Side-chain changes in a minibinder against an ABC transporter substrate-binding protein

The binder covered a largely helical surface of an ABC transporter substrate-binding protein from Pseudomonadota. This surface combined leucine and alanine side chains with lysines and glutamines, and was bordered by loops. None of the structures or outcomes described here was measured; all are computed predictions.

Target sequence: MSLGAVMVPASSPIKTLADLKGRKLAVAGGAIDKSWLLLQASMKQDGIDLKSEATIAYGAPPLIAAKALDGEMEASLNFWNFCAQLEAKGFRRLAGIED

Starting sequence of the 81-residue binder: SKYQKAEKKKYRKKQRKIFQKRLNKKLPSMSPKKARRVKQLMFNLIDILVDTLVDDGTNMEEKEKQFKKILEDFFDRLVNQ

A model of the two together, with the target as the first chain:
């Protein structure tokens, strides 16, 4: 199954999903997006309530990808195809939801 | 609100009970370690989804349809990993 991933700029201090605490995360799709739901559930197993501990902004997938490429996003969760586009431009994929 | 909080608790309990029955049917095909991980993750997903759908004000019949579809998809994926 090809889930999305959290993407950050290459130079970002964000190294792990836990580093998202206190930061802004742009989420493609919406509040019931499968990747977003699974991310929240996985981090809750580690004692992190990401929805309350980060600042979440929802948006359209192409818009979030474009803003990320322009350097406007600290972190973004997008669909696989957009994650691949960001990786091609040197963005880092944080340790994945699929783990 | 107190009404929303009580509704979330009631619906969480209902959905967890339904899900536990489904998990029990699949237990013979899973290792004990995998079964515990699937149970934990699915209970977290139920809690998150209940909170999300109750807060958005969608009527209960529509919520149950969305809930069932999403949870069944996640469960099938986790069991078949």
């Amino acid at each position: 199954m090809s889930l999305g991933a959290v993407m950050v700029p290459a130079s970002s201090p964000i190294k792990t999903l836990a580093d998202l605490k206190g930061r802004k995360l742009a989420v493609a799709g919406g509040a019931i997006d499968k990747s977003w739901l699974l991310l929240q559930a996985s981090m809750k197993q580690d004692g992190i309530d990401l929805k309350s501990e980060a600042t979440i902004a929802y948006g359209a997938p192409p818009l979030i990808a474009a803003k990320a490429l322009d350097g406007e996003m600290e972190a973004s969760l997008n669909f696989w195809n957009f994650c691949a586009q960001l990786e091609a431009k040197g963005f880092r994929r944080l340790a994945g939801i699929e783990d | 609100s107190k009404y929303q909080k009580a509704e979330k608790k009631k619906y969480r309990k209902k959905q967890r009970k339904i899900f536990q029955k489904r998990l029990n049917k699949k237990l013979p095909s899973m290792s004990p370690k995998k079964a515990r991980r699937v149970k934990q993750l699915m209970f977290n997903l139920i809690d998150i989804l209940v909170d999300t759908l109750v807060d958005d004000g969608t009527n209960m019949e529509e919520k149950e349809k969305q809930f069932k579809k999403i949870l069944e998809d996640f469960f099938d994926r986790l069991v078949n990993q």

In the starting model, the binder's second helix ran along target residues L37, L38, Q40, A41, K44 and Q45 and reached A31 in a loop. Its third helix met target M1, I32, K34, L37 and L38. Each mutant was made from the running best, initially the starting design, and compared with it.

1. Applied to the running best, Q40E was predicted to be roughly binding-neutral. Binder Q40, in the second helix, had rested against target Q45. The glutamate only grazed that residue, and binder L41 lost its contact with target L38. These losses apparently mattered little, but the added charge brought no clear benefit, and Q40 was retained.

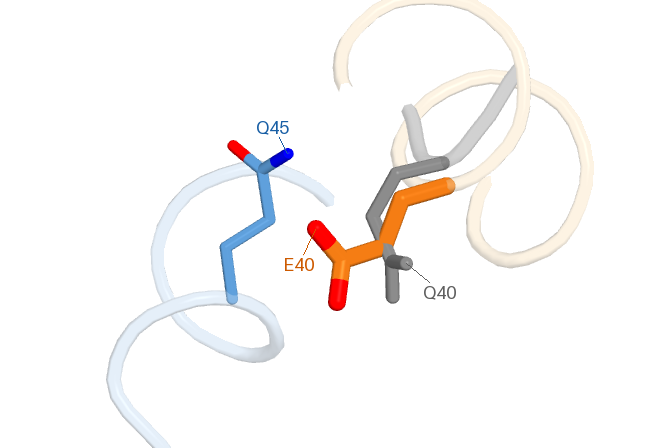
Binder mutation Q40E beside target Q45, with the old side chain in gray, the new one in orange and target residues in blue. Throughout, dashed lines are the polar contacts of just the one model drawn; some don't hold up in repeat predictions, and the text doesn't count them.

2. The I48Y change was predicted to hurt binding severely. Binder I48, also in the second helix, had lain against target Q40 and A41. The tyrosine mutant could not be placed on the target with confidence, so its contacts are unknown. A large ring may not fit where the compact isoleucine sat so near the target helix. The mutation was discarded.

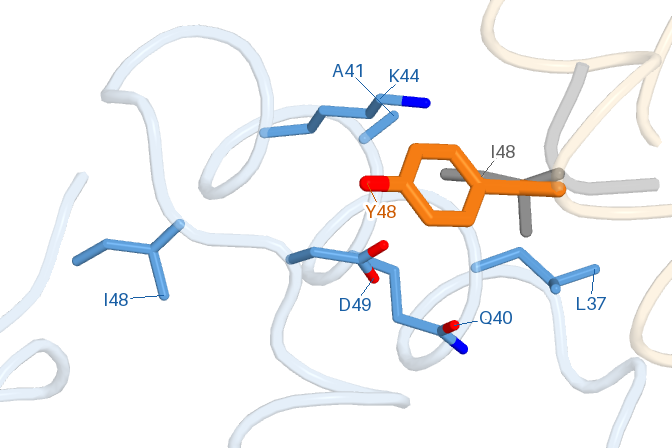
Binder mutation I48Y, with target L37, Q40, A41 and K44 among the residues drawn.

3. In the R77Y variant, the modelled bond with the target was far stronger than in the running best. Binder R77, in the third helix, had touched target M1 while holding its positive charge close to that of target K34. Tyrosine kept the M1 contact, added one with target L3 and removed the like-charge pairing. Both relief of repulsion and better nonpolar packing probably contributed. This mutant became the running best.

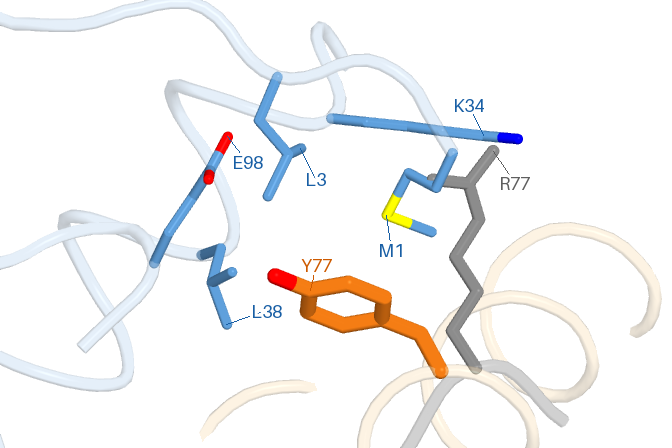
Binder mutation R77Y among target M1, L3, K34, L38 and E98.

4. With L45Y, the predicted association with the target deteriorated sharply. Binder L45, in the second helix, had sat against target L37 and A41. Tyrosine touched both and also L38, but binder F74 lost its contacts with target M1, K34 and L37. The ring seems to have gained its extra reach by disturbing the packing of the neighbouring helix, and leucine was kept.

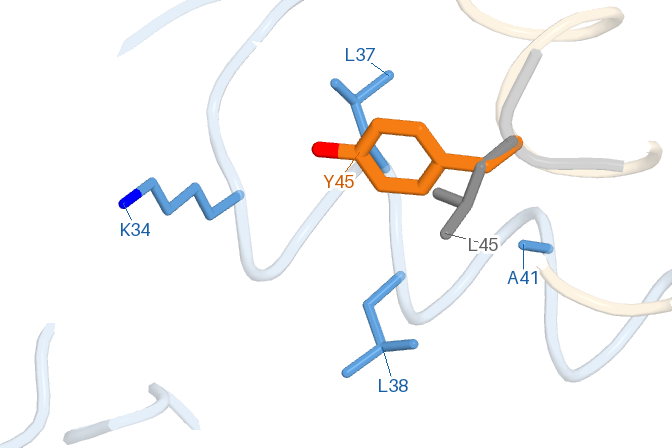
Binder mutation L45Y near target K34, L37, L38 and A41.

5. With I48E in place, the target was predicted to be engaged far worse than by the running best. The isoleucine's contacts with target Q40 and A41 gave way to a complex with no reliable arrangement. Although the target has lysines in this region, covering a carboxylate at a site suited to hydrocarbon would plausibly cost more than any attraction could repay. The mutant was set aside.

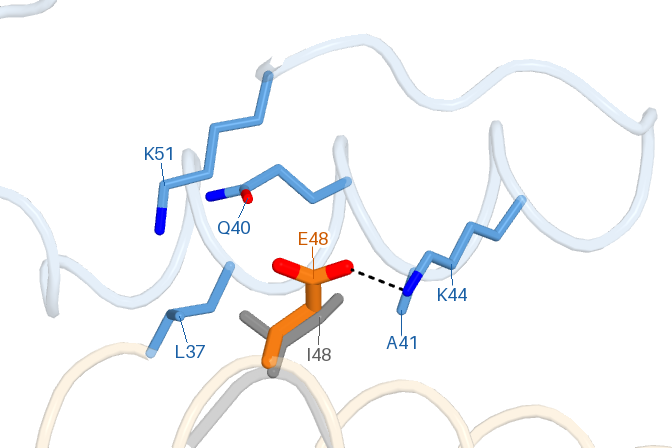
Binder mutation I48E with target L37, Q40, A41, K44 and K51.

6. Applied to the running best, I48L disfavored binding in the model. Leucine met the same target residues as isoleucine, Q40 and A41, so the contacts did not explain the decline. Since the two side chains are isomers, the site may be sensitive to shape as well as to size and polarity. I48 stayed.

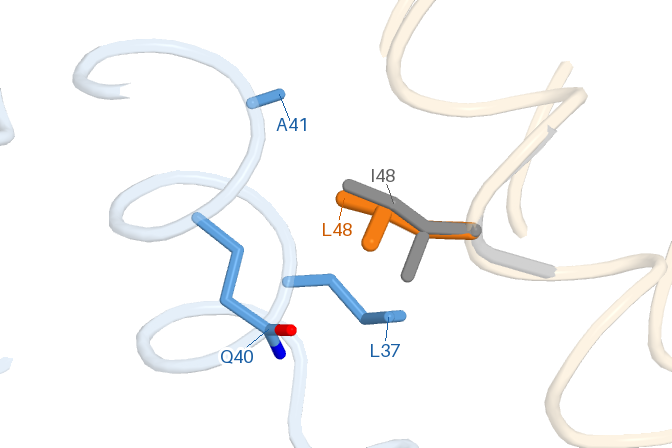
Binder mutation I48L beside target L37, Q40 and A41.

7. The L45I change was about neutral for predicted binding. Isoleucine kept the leucine's contact with target A41 but lost that with L37, which binder I48 now touched instead. This handover between neighbours may explain why a different aliphatic shape was tolerated here. The running best remained unchanged.

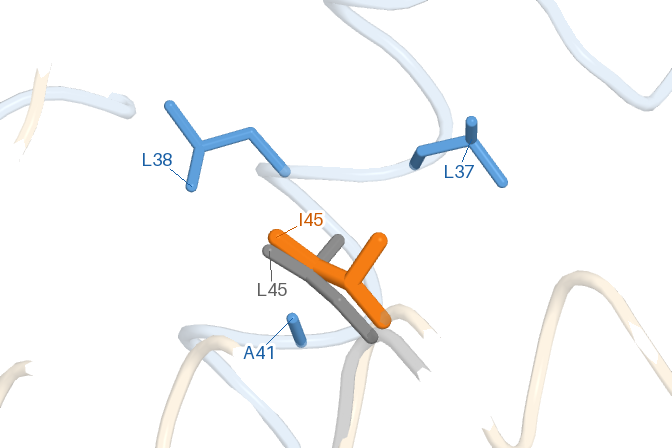
Binder mutation L45I facing target L37, L38 and A41.

8. In the F43Q/T52L variant, the computed bond with the target was stronger than in the running best. Both positions lie in the second helix. Binder residue 43 made no consistent target contact as either phenylalanine or glutamine, while leucine at 52 met target A31, as threonine had. Binder R37 also regained a hydrogen bond to the backbone of target D99, seen earlier in the starting model. Leucine may suit the methyl group of A31 better, and glutamine may suit a position away from the interface, but neither mutation was tried alone and the gain cannot be assigned. Both were carried forward.

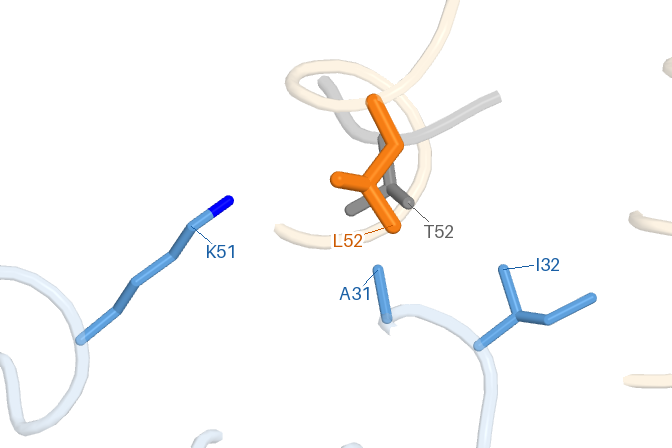
The T52L mutation of the binder's F43Q/T52L pair, with target A31, I32 and K51.

9. With L45W/F67A, the modelled association deteriorated greatly. Binder L45 had contacted target L37 and A41, and binder F67, in the third helix, had contacted target I32. No dependable complex emerged for the double mutant. Tryptophan could have crowded the interface, and alanine could have removed useful nonpolar surface, but the two effects were not separable. Neither mutation was kept.

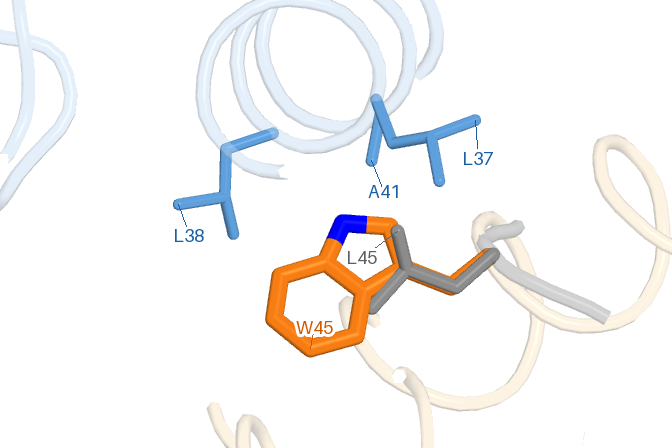
The L45W mutation of the binder's L45W/F67A pair, with target L37, L38 and A41.

10. With L45F in place, the target was expected to be engaged far worse than by the running best. Phenylalanine touched target L37 and A41, just as leucine had, so the contacts alone gave no reason for the drop. Taken with L45Y and the tolerated L45I, the result suggested that the difficulty lay in the bulk of an aromatic ring, with or without a hydroxyl. L45 was retained.

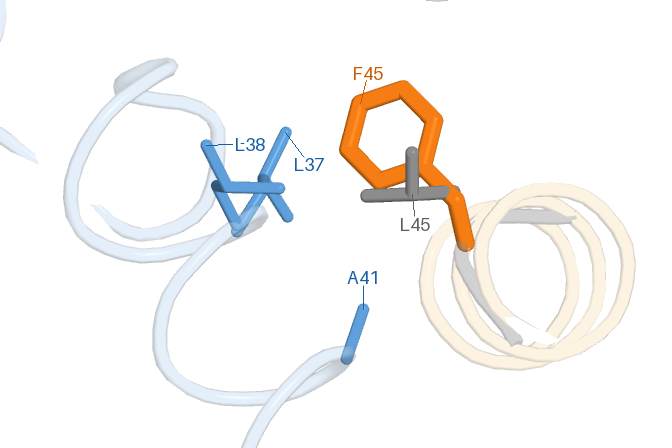
Binder mutation L45F against target L37, L38 and A41.

11. Applied to the running best, D47P was predicted to disfavor binding strongly. Binder D47 had only brushed target K44, and proline made no lasting contact with the target. So small a loss seems an unlikely cause. Proline lacks the amide hydrogen needed for helical hydrogen bonding, and it probably distorted the second helix between the contact residues N44, L45 and I48. The mutation was dropped.

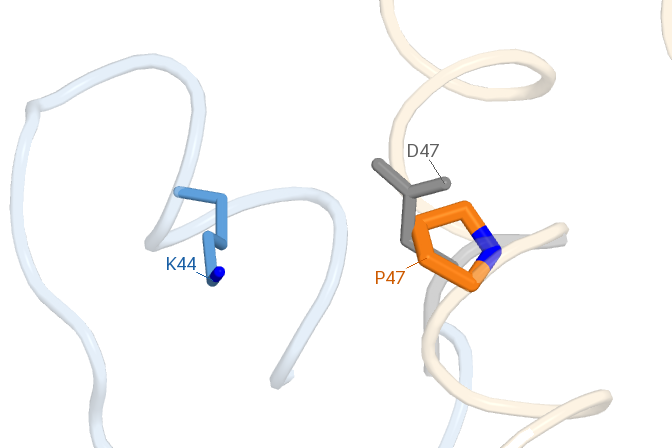
Binder mutation D47P near target K44.

12. The F74L change helped predicted binding. Binder F74, in the third helix, had touched target M1, K34, L37 and L38, whereas leucine touched only K34. Its neighbours, however, gained contacts: binder D73 settled against target K34, and binder Y77 reached target L38. The smaller side chain may have let the helix seat more comfortably, so that less contact at this position served the interface as a whole. This mutant became the running best.

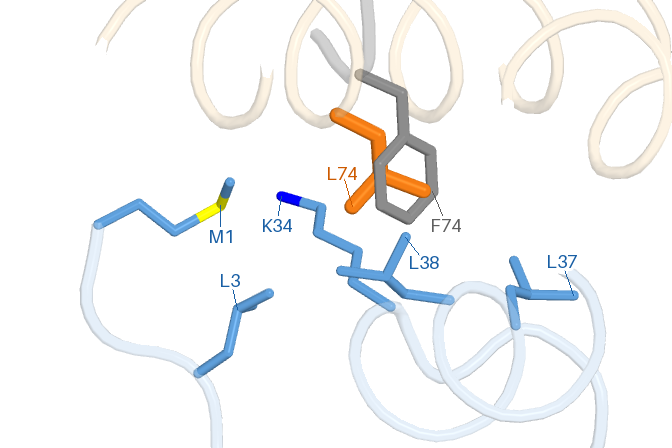
Binder mutation F74L among target M1, L3, K34, L37 and L38.

13. In the N44W variant, the predicted bond with the target was weaker than in the running best. Binder N44, in the second helix, had lain against target A41 and K44 and formed a hydrogen bond to the A41 backbone. Tryptophan kept the packing but not the hydrogen bond, and binder L41 lost touch with target S42. Added surface apparently could not replace a well-placed amide, and N44 was kept.

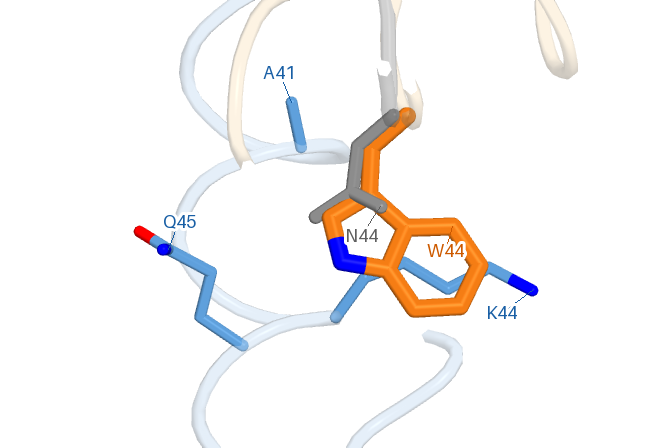
Binder mutation N44W with target A41, K44 and Q45.

14. With N44R, the computed association deteriorated markedly. Where asparagine had bonded to the backbone of target A41 and touched K44, the arginine mutant yielded no trustworthy binding geometry. Arginine can donate hydrogen bonds, but it may be too long for this one, and it would bring a positive charge near target K44. The running best stood.

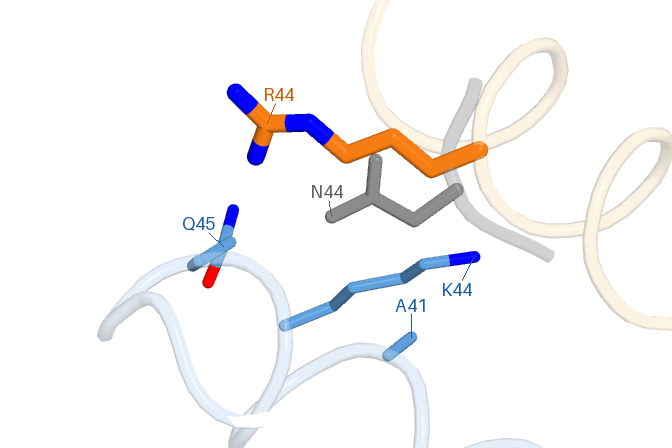
Binder mutation N44R beside target A41, K44 and Q45.

15. With Y77I in place, the target was engaged worse in the model than by the running best. Binder Y77 had spanned target M1, L3 and L38, while isoleucine reached only L3. Binder L74 picked up contacts with target L37 and L38, but binder F67 lost target I32. The shorter side chain seemed unable to cover the patch as the ring had, and tyrosine was retained.

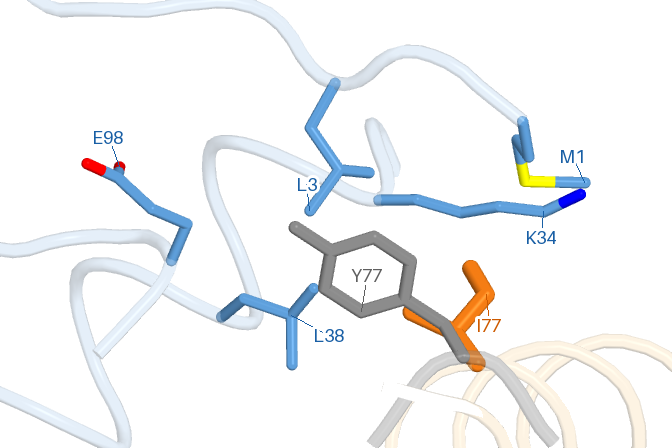
Binder mutation Y77I with target M1, L3, K34, L38 and E98.

16. Applied to the running best, Y77F was approximately binding-neutral in the prediction. Phenylalanine preserved the tyrosine's contacts with target M1, L3 and L38. This suggested that the ring did the work and that the hydroxyl added little. With no clear gain, Y77 stayed.

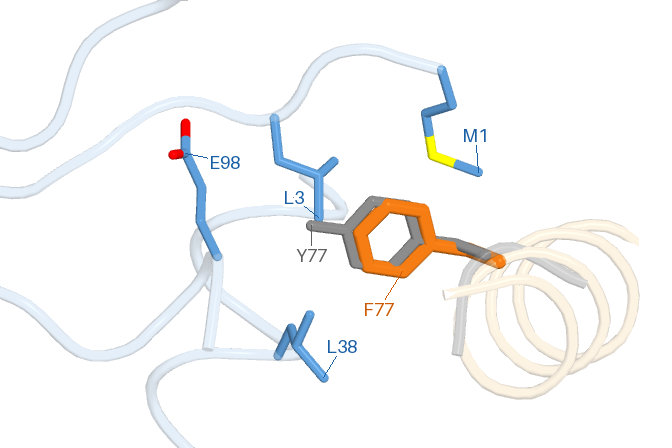
Binder mutation Y77F against target M1, L3, L38 and E98.

17. The Y77A change was predicted to hurt binding badly. Alanine kept no stable contact with the target, giving up M1, L3 and L38, and binder R37 lost a hydrogen bond to target Q45. Alanine is uncharged too, so the earlier benefit of R77Y probably required filling this patch as well as any relief of repulsion. The mutation was not adopted.

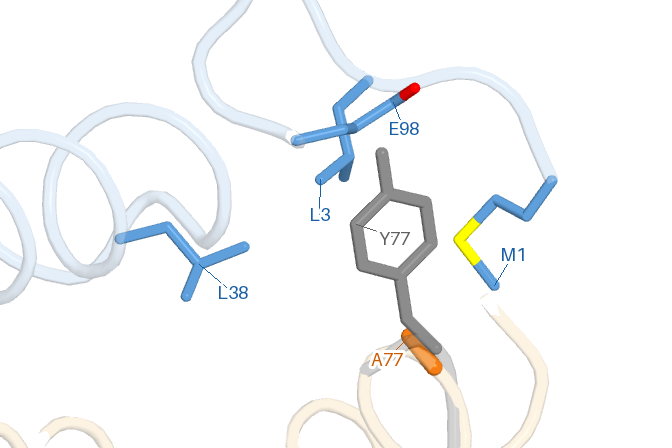
Binder mutation Y77A near target M1, L3, L38 and E98.

The best design overall was the mutant from paragraph 12, carrying F43Q/T52L/F74L/R77Y. Its interface was modelled with confidence, and it was predicted to bind far better than the starting design.

Final binder sequence: SKYQKAEKKKYRKKQRKIFQKRLNKKLPSMSPKKARRVKQLMQNLIDILVDLLVDDGTNMEEKEKQFKKILEDLFDYLVNQ

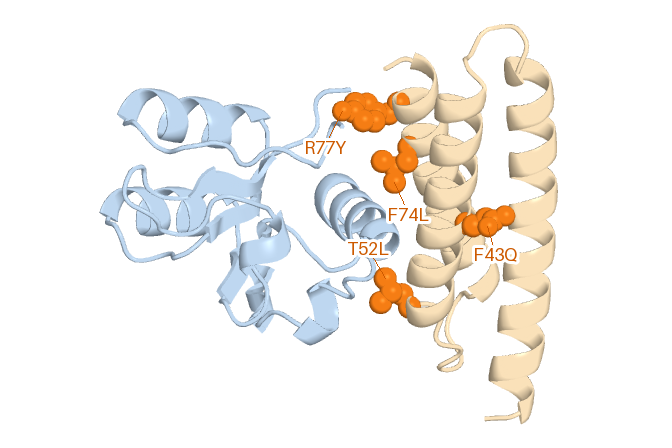
The whole final complex, with the target in pale blue, the binder in pale orange and the side chains that differ from the start as orange spheres.

The predictions favored a binder that laid compact side chains along the target helix bearing L37, L38 and A41. In the binder's second helix, this meant leucine or isoleucine at 45, isoleucine at 48, and asparagine at 44 to bond with the target's A41 backbone. Leucine at 52, against target A31, was favored in combination with glutamine at 43. In the third helix, the predictions favored an aromatic ring at 77, either tyrosine or phenylalanine, over target M1, L3 and L38. They also preferred leucine to phenylalanine at 74, next to the salt bridge between binder D73 and target K34. The changes to avoid, on these predictions, were aromatic rings at 45, tyrosine, glutamate or even leucine at 48, tryptophan or arginine at 44, proline at 47 within the second helix, and a positively charged or shorter aliphatic side chain at 77.